# Varying a minibinder against a bacterial HEPN domain-containing protein

The target is a bacterial HEPN domain-containing protein.

Target sequence: MNRHIDWLRQAENDLLWAEHSLNGKFYAQTCFIAQQASEKALKAYCFHKGFDTVRTHSLFQIVKSLDENGDLEKNCRELDLYYISARYPDAFPSGAPFEILTEEQAQRALNSAQEIFSAIGKRLQNDNENS

Starting binder: SIDLLKIAEDMVEFLLIKMKSGAPERLLAEFREKLSELKSEEEKAAAFAEFFKREIAAGIKEIDEWDRKTRQ

Co-folded model of the target and the binder:
Amino acid sequence: MNRHIDWLRQAENDLLWAEHSLNGKFYAQTCFIAQQASEKALKAYCFHKGFDTVRTHSLFQIVKSLDENGDLEKNCRELDLYYISARYPDAFPSGAPFEILTEEQAQRALNSAQEIFSAIGKRLQNDNENS
Amino acid sequence: SIDLLKIAEDMVEFLLIKMKSGAPERLLAEFREKLSELKSEEEKAAAFAEFFKREIAAGIKEIDEWDRKTRQ
């Protein structure tokens, strides 16, 4: 049974939602959904590799546990920047969430999440073909 | 209130896991002093929003610099 495929399907759906949020100019939501989609994709890969995920929300810590680097590491480092706004949305002034993060930052977050999703998909395909 | 300082502490600790060490105690001390000057929760939330925006921008610059150096 391929339980990690369900997590990847959820991540793919989240990425569509993140793109929709960006088009609607909801930049904080874009960043939050992008981070969530990436966490799901990385969890799917951790499960595939037989690793227990350390109890952490840090995507960087997850990819280092997987001994990954390069573009995957870069994108995880970036998405971790946006984690606090997702965890503590009530810390910000009412009506200011879209002003906290910019369109450029939201586009970066979406791009990073799309790259993570693609990279994980490739790794899963390669591992299955080489088993 | 006290929750905003705790959130700032969590943010700084979370970011230090991924980045080169800086001066986290100084950064938090500056934010704590700023909060102590403020009376209303609205003013404190605005101060946290500025702290957050500054640290995100700095983090992006650090990541881009790290990426450039690593790829050379």

Every structure and binding effect here comes from computation rather than measurement.

## Candidate 1: I63F

Problem: Does the binder mutation I63F send predicted binding up or down, or leave it flat?

Solution: Down, by a lot. I63, on the binder's third helix, nestles against target R77, E78 and L81. With phenylalanine there, no reliable bound arrangement emerges, perhaps because the ring is too bulky. The starting design remains the baseline.

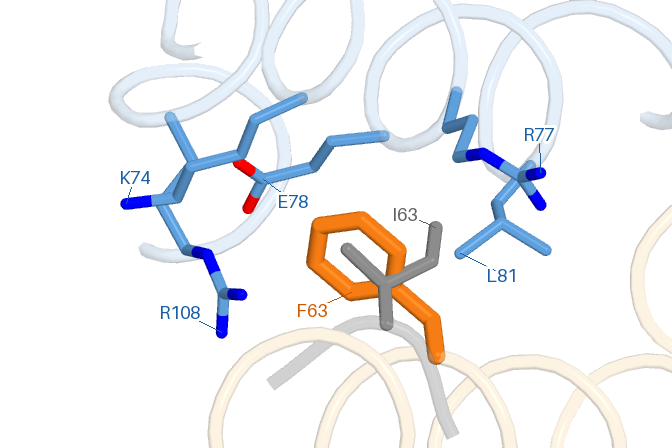
I63F beside target R77, E78 and L81, with the old side chain gray, the new one orange and target residues blue. Only one of the repeated predictions is pictured each time, with dashes for its possible hydrogen bonds; a bond that most other predictions lack is treated as absent in the text.

## Candidate 2: K53R and W66T

Problem: Predict the effect of K53R with W66T on complex formation.

Solution: It is predicted to be essentially unaffected. On helix 3, arginine only grazes target I100, where lysine rested, and threonine gives up tryptophan's contacts with target E73, K74 and R77. That large ring appears dispensable. The baseline stays.

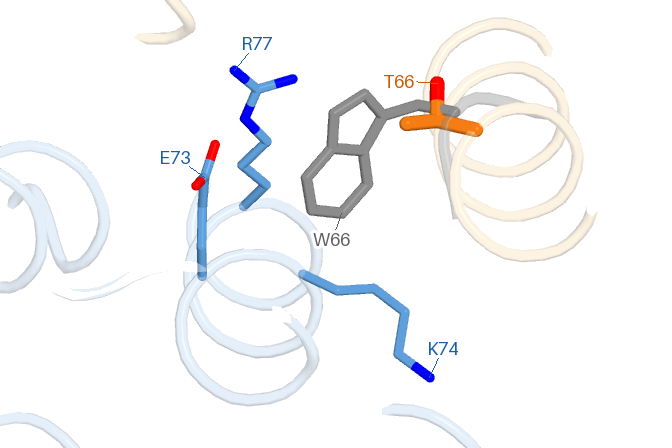
W66T near target E73, K74 and R77.

## Candidate 3: I56F and W66Y

Problem: Could you say whether I56F with W66Y is favourable for binding?

Solution: No, it is predicted to be strongly unfavourable. In the baseline, binder I56 meets target L81, with W66 farther along helix 3. The variant has no convincing placement. Crowding at 56 is plausible, but neither mutation is tested alone, and both are dropped.

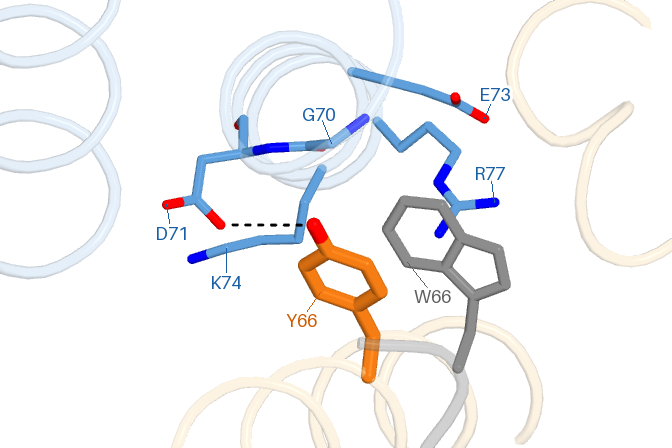
W66Y with target E73, K74 and R77 nearby.

## Candidate 4: F14Y and A46S

Problem: Suppose F14Y and A46S are present. Is this a poorer binder?

Solution: Yes, a poorer one in the model. F14, on binder helix 1, touches target H57, S58, D80 and Y83; tyrosine keeps only D80, suggesting its hydroxyl fits badly. Serine loses alanine's faint touch on target P93 and may share the blame. Neither is kept.

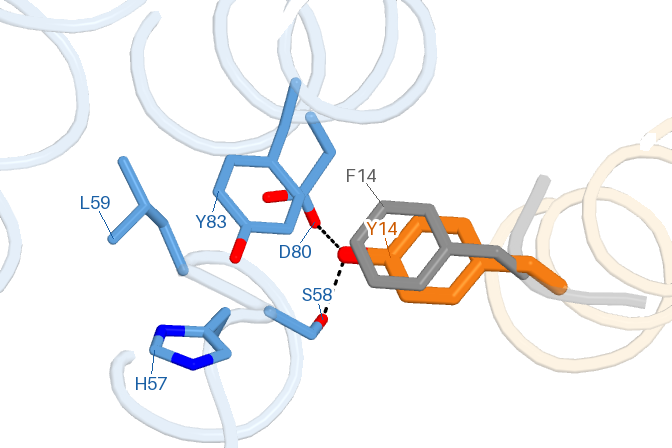
F14Y among target H57, S58, D80 and Y83.

## Candidate 5: W66D

Problem: Explain what W66D does to binding.

Solution: It leaves predicted binding about the same. Aspartate trades tryptophan's broad packing for a salt bridge with the positively charged target R77. The two interactions may be of similar worth here, and the baseline holds.

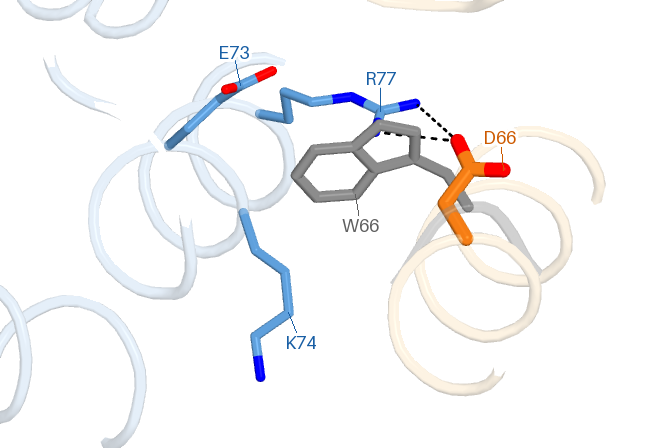
W66D facing target E73, K74 and R77.

## Candidate 6: I63Y

Problem: How does I63Y affect the thermodynamic favourability of binding?

Solution: It is predicted to fall sharply. Like phenylalanine, tyrosine leaves no credible complex. Together they suggest that the space by target R77, E78 and L81 suits a compact aliphatic side chain better than a rigid ring. The binder keeps I63.

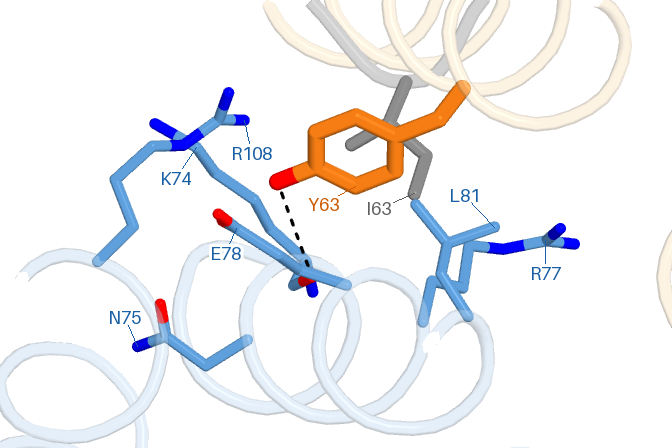
I63Y beside target R77, E78 and L81.

## Candidate 7: F48N

Problem: Up, down or flat: where does F48N take binding?

Solution: Far down, by prediction. F48, on binder helix 3, lies against A91 and F92 in a target loop. Small, polar asparagine probably cannot cover this nonpolar patch, and the variant cannot be placed with confidence. F48 stays.

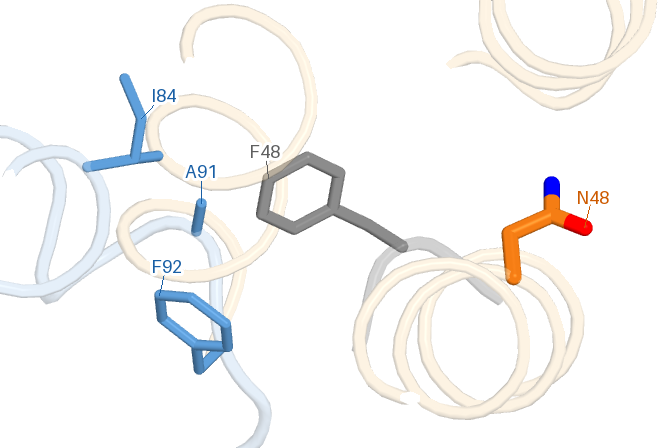
F48N laid onto the baseline's pose, near target I84, A91 and F92.

## Candidate 8: F52T and W66D

Problem: What do you predict for complex formation with F52T and W66D?

Solution: Little change is predicted. Binder F52, on helix 3, spans target I84, S85, F92, I100 and L101, while threonine reaches only F92. Binder D66 again pairs with target R77. A well-connected residue is evidently not always essential. The baseline is unchanged.

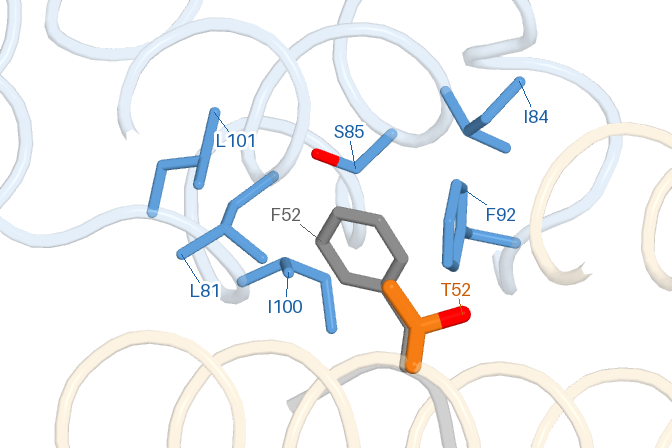
F52T among target I84, S85, F92, I100 and L101.

## Candidate 9: I60V

Problem: Would you call I60V a favourable change for binding?

Solution: No, it is computed to be unfavourable. The shorter side chain on helix 3 touches target Y82 instead of Q105. Elsewhere, binder F14 loses target H57 and binder F52 loses target S85, hinting that removing one carbon alters how the helices sit. I60 stays.

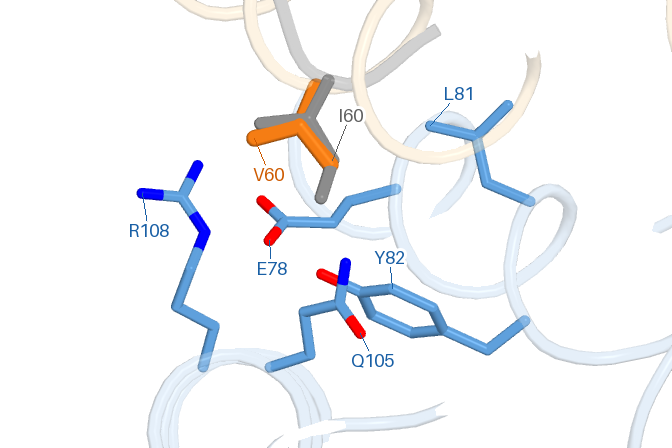
I60V near target Y82, Q105 and R108.

## Candidate 10: F52Y and D67W

Problem: If the binder carries F52Y and D67W, does it bind more poorly?

Solution: Yes, far more poorly in the prediction, which yields no dependable complex. Tryptophan cannot make binder D67's salt bridge with target K74, and tyrosine brings a hydroxyl to a largely nonpolar patch. Either could be responsible, and neither is kept.

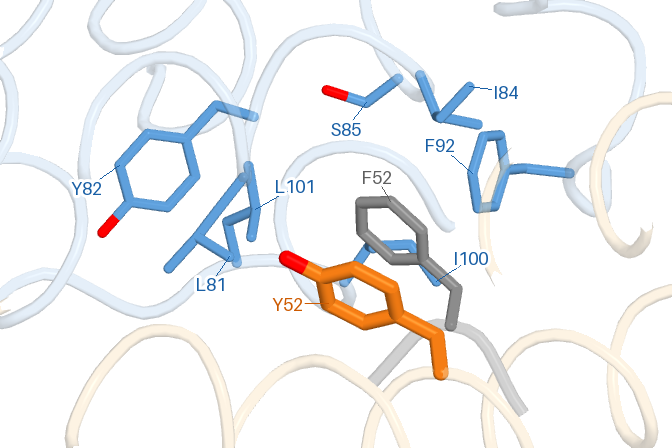
F52Y laid onto the baseline's pose, near target I84, F92, I100 and L101.

## Candidate 11: F52V and T70R

Problem: What do F52V and T70R do to binding?

Solution: They enhance predicted binding. Valine keeps nonpolar contact with target I84, F92 and I100. Near the end of helix 3, where threonine had no stable partner, arginine reaches target G70 and forms a salt bridge with target D71. That charge pair may help, though its share is not isolated. This becomes the baseline.

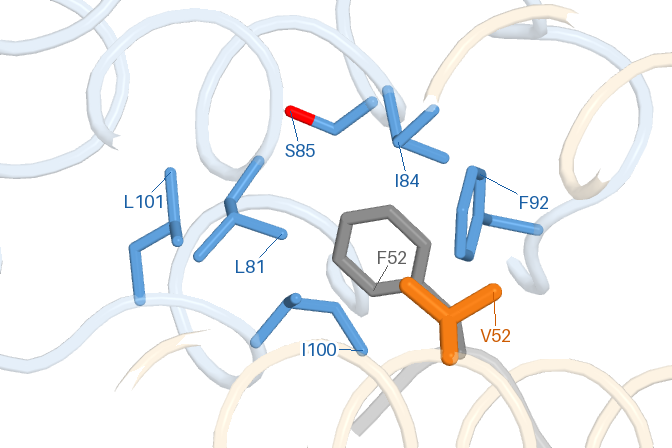
F52V beside target I84, F92 and I100.

## Candidate 12: L4Y and W66D

Problem: How does the favourability of binding respond to L4Y with W66D?

Solution: It is predicted to rise greatly. Binder position 66 swaps packing against target E73 and K74 for the salt bridge with R77. On helix 1, tyrosine only brushes target A91, where leucine packed. W66D alone was neutral in the starting design, so these contacts don't explain so large a gain. Both mutations join the baseline.

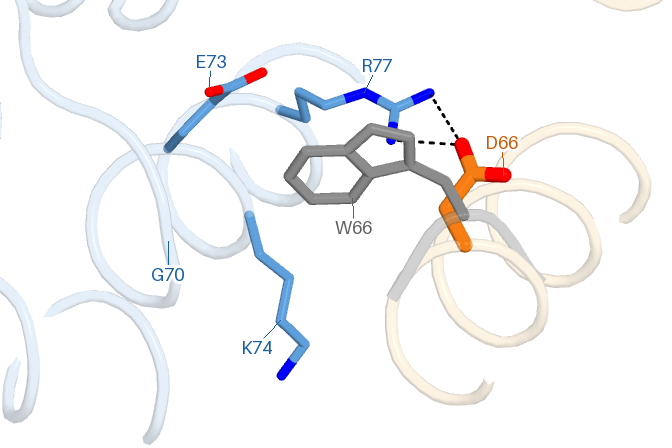
W66D near target G70, E73, K74 and R77.

## Candidate 13: K18W

Problem: Is binding up, down or flat with K18W?

Solution: Up, in the model. On helix 1, lysine touched target F60, formed a salt bridge with D80 and made a backbone hydrogen bond to R77. Tryptophan lies against target F60, R77 and L81 and hydrogen-bonds to D80. It seems to cover more nonpolar surface while keeping a polar link. K18W is carried forward.

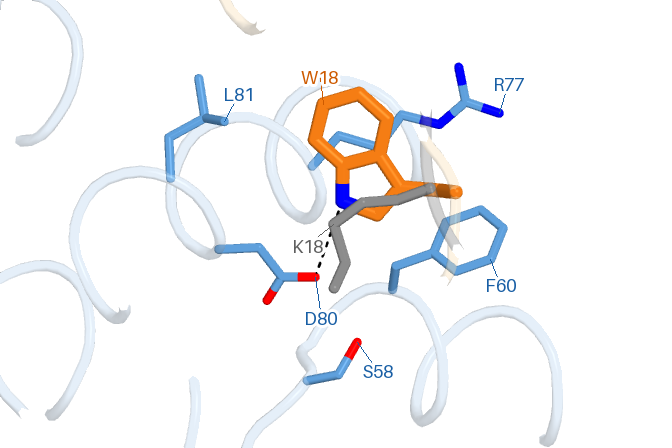
K18W among target F60, R77, D80 and L81.

## Candidate 14: M11P and I17K

Problem: Predict how M11P with I17K affects complex formation.

Solution: It is predicted to be strongly disfavoured. Binder M11 covered target I84 and Y88; proline meets A91 instead, and the binder shifts. Lysine loses isoleucine's hold on target F60 and Q61. Proline may distort helix 1, though both changes could contribute. The baseline stands.

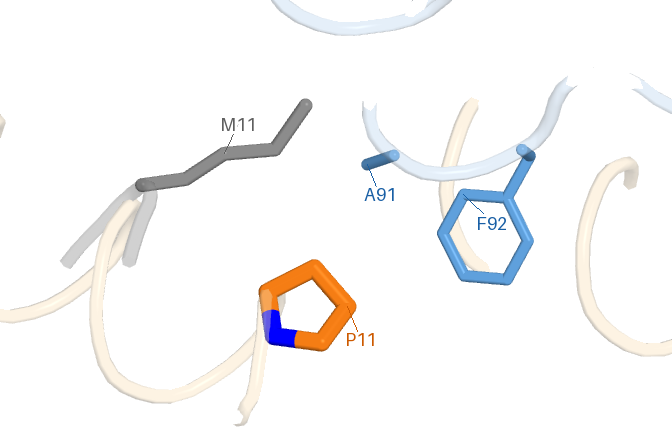
M11P near target A91 and F92, with the old binder laid onto the new pose.

## Candidate 15: M11R and I60L

Problem: Could you say whether M11R with I60L favours binding?

Solution: The prediction is neutral, neither favourable nor harmful. Arginine exchanges methionine's packing for a hydrogen bond to the backbone of target L81. Leucine keeps target Q105 and trades R108 for E78 and L81. Gains and losses may cancel, and neither mutation is adopted.

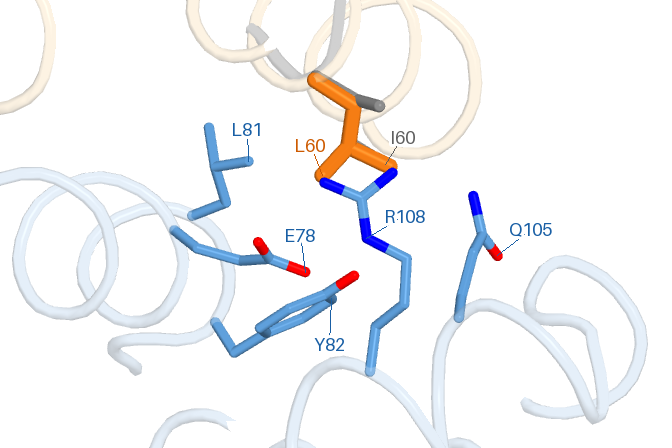
I60L beside target E78, L81, Q105 and R108.

## Candidate 16: I17G

Problem: Suppose I17G is present. Does the binder become poorer?

Solution: Yes, it is expected to bind less well. Glycine has no side chain to lay against target F60 and Q61, and it tends to loosen helices. Neighbouring binder W18 also loses its hydrogen bond to target D80. I17 stays.

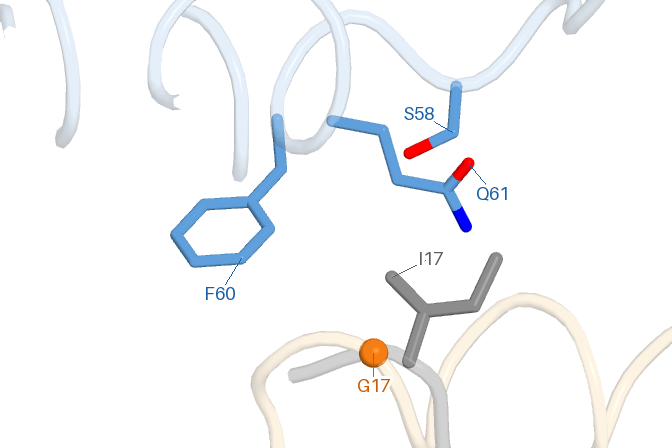
I17G near target S58, F60 and Q61.

## Candidate 17: W18F and A45I

Problem: Explain the effect of W18F with A45I on binding.

Solution: Modelled binding is about unchanged. Phenylalanine still covers target F60, R77 and L81, and rests against D80 without hydrogen-bonding to it. Isoleucine touches target P93, as alanine did. An aromatic face at binder position 18 may matter more than that bond. The baseline holds.

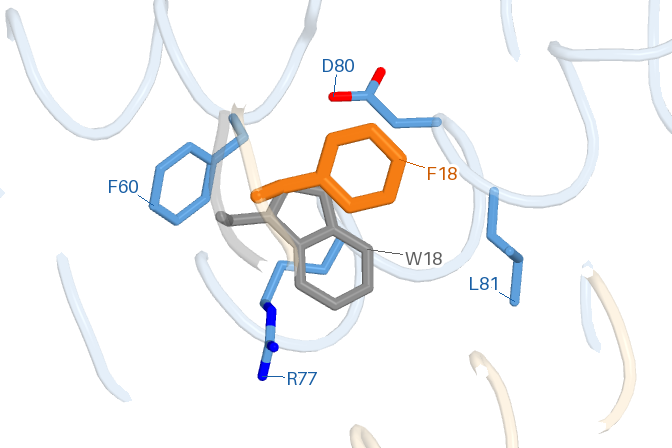
W18F among target F60, R77, D80 and L81.

## Candidate 18: A46R and G59L

Problem: What happens to the favourability of binding with A46R and G59L?

Solution: It is predicted to go down. Both helix 3 positions gain packing, arginine against target F98 and leucine against L81. However, binder Y4, M11 and L15 lose contact with target A91, Y88 and I84, respectively. Added bulk on one helix may unseat the other. Both mutations are dropped.

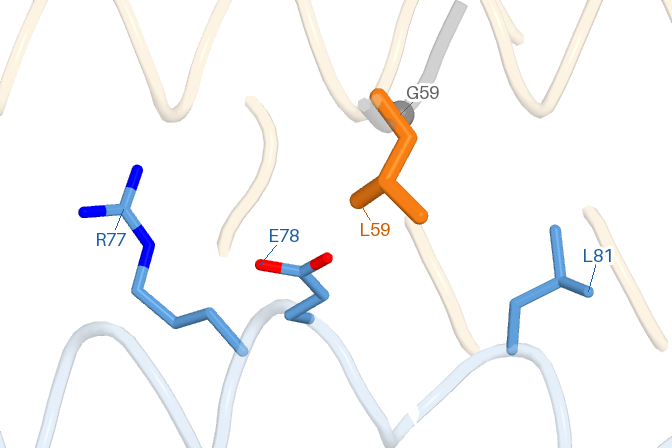
G59L beside target R77, E78 and L81.

## Candidate 19: I17F

Problem: Up, down or flat: how does I17F affect binding?

Solution: Down, as computed. Phenylalanine keeps target F60 and Q61 and adds S58, but binder M11 loses target Y88, binder L15 loses target I84, and binder W18's hydrogen bond disappears. The ring may disturb how helix 1 sits. The baseline keeps I17.

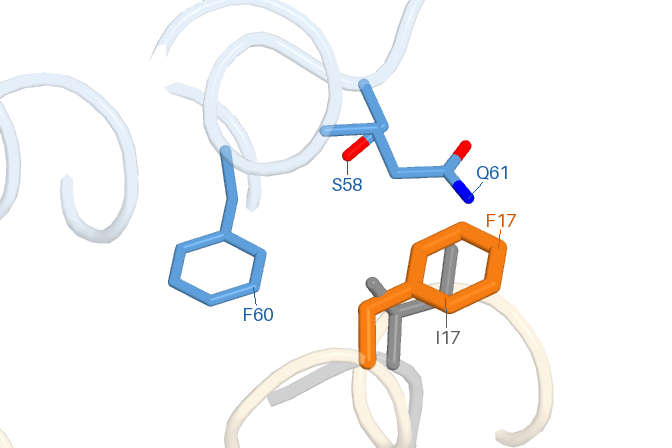
I17F near target S58, F60 and Q61.

## What this target wants

The best design is candidate 13, which carries L4Y, K18W, F52V, W66D and T70R and is predicted to bind far better than the start.

Final binder: SIDYLKIAEDMVEFLLIWMKSGAPERLLAEFREKLSELKSEEEKAAAFAEFVKREIAAGIKEIDEDDRKRRQ

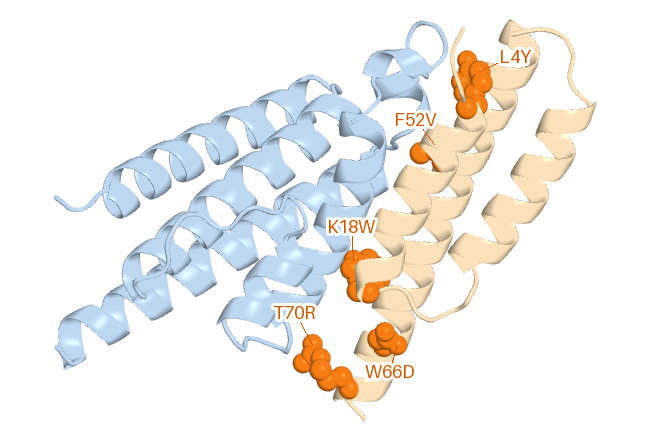
The final complex, with the target pale blue, the binder pale orange and side chains that differ from the start as orange spheres.

On binder helix 1, the predictions favour phenylalanine at 14, facing target H57, D80 and Y83, and an aromatic residue at 18, over target F60 and L81. Position 17 prefers isoleucine to either glycine or phenylalanine.

On helix 3, they favour phenylalanine at 48 against target A91 and F92, and isoleucines at 60 and 63, while valine suffices at 52. Toward the helix's end, the best design uses complementary charges: binder D64, D66 and D67 pair with target R108, R77 and K74, respectively, and binder R70 and R71 with target D71.

The predictions argue against aromatic rings at binder position 63, asparagine at 48 and valine at 60. Proline at 11, tyrosine at 14, tryptophan at 67 and extra bulk at 56 or 59 also look risky, though each appears only alongside another mutation.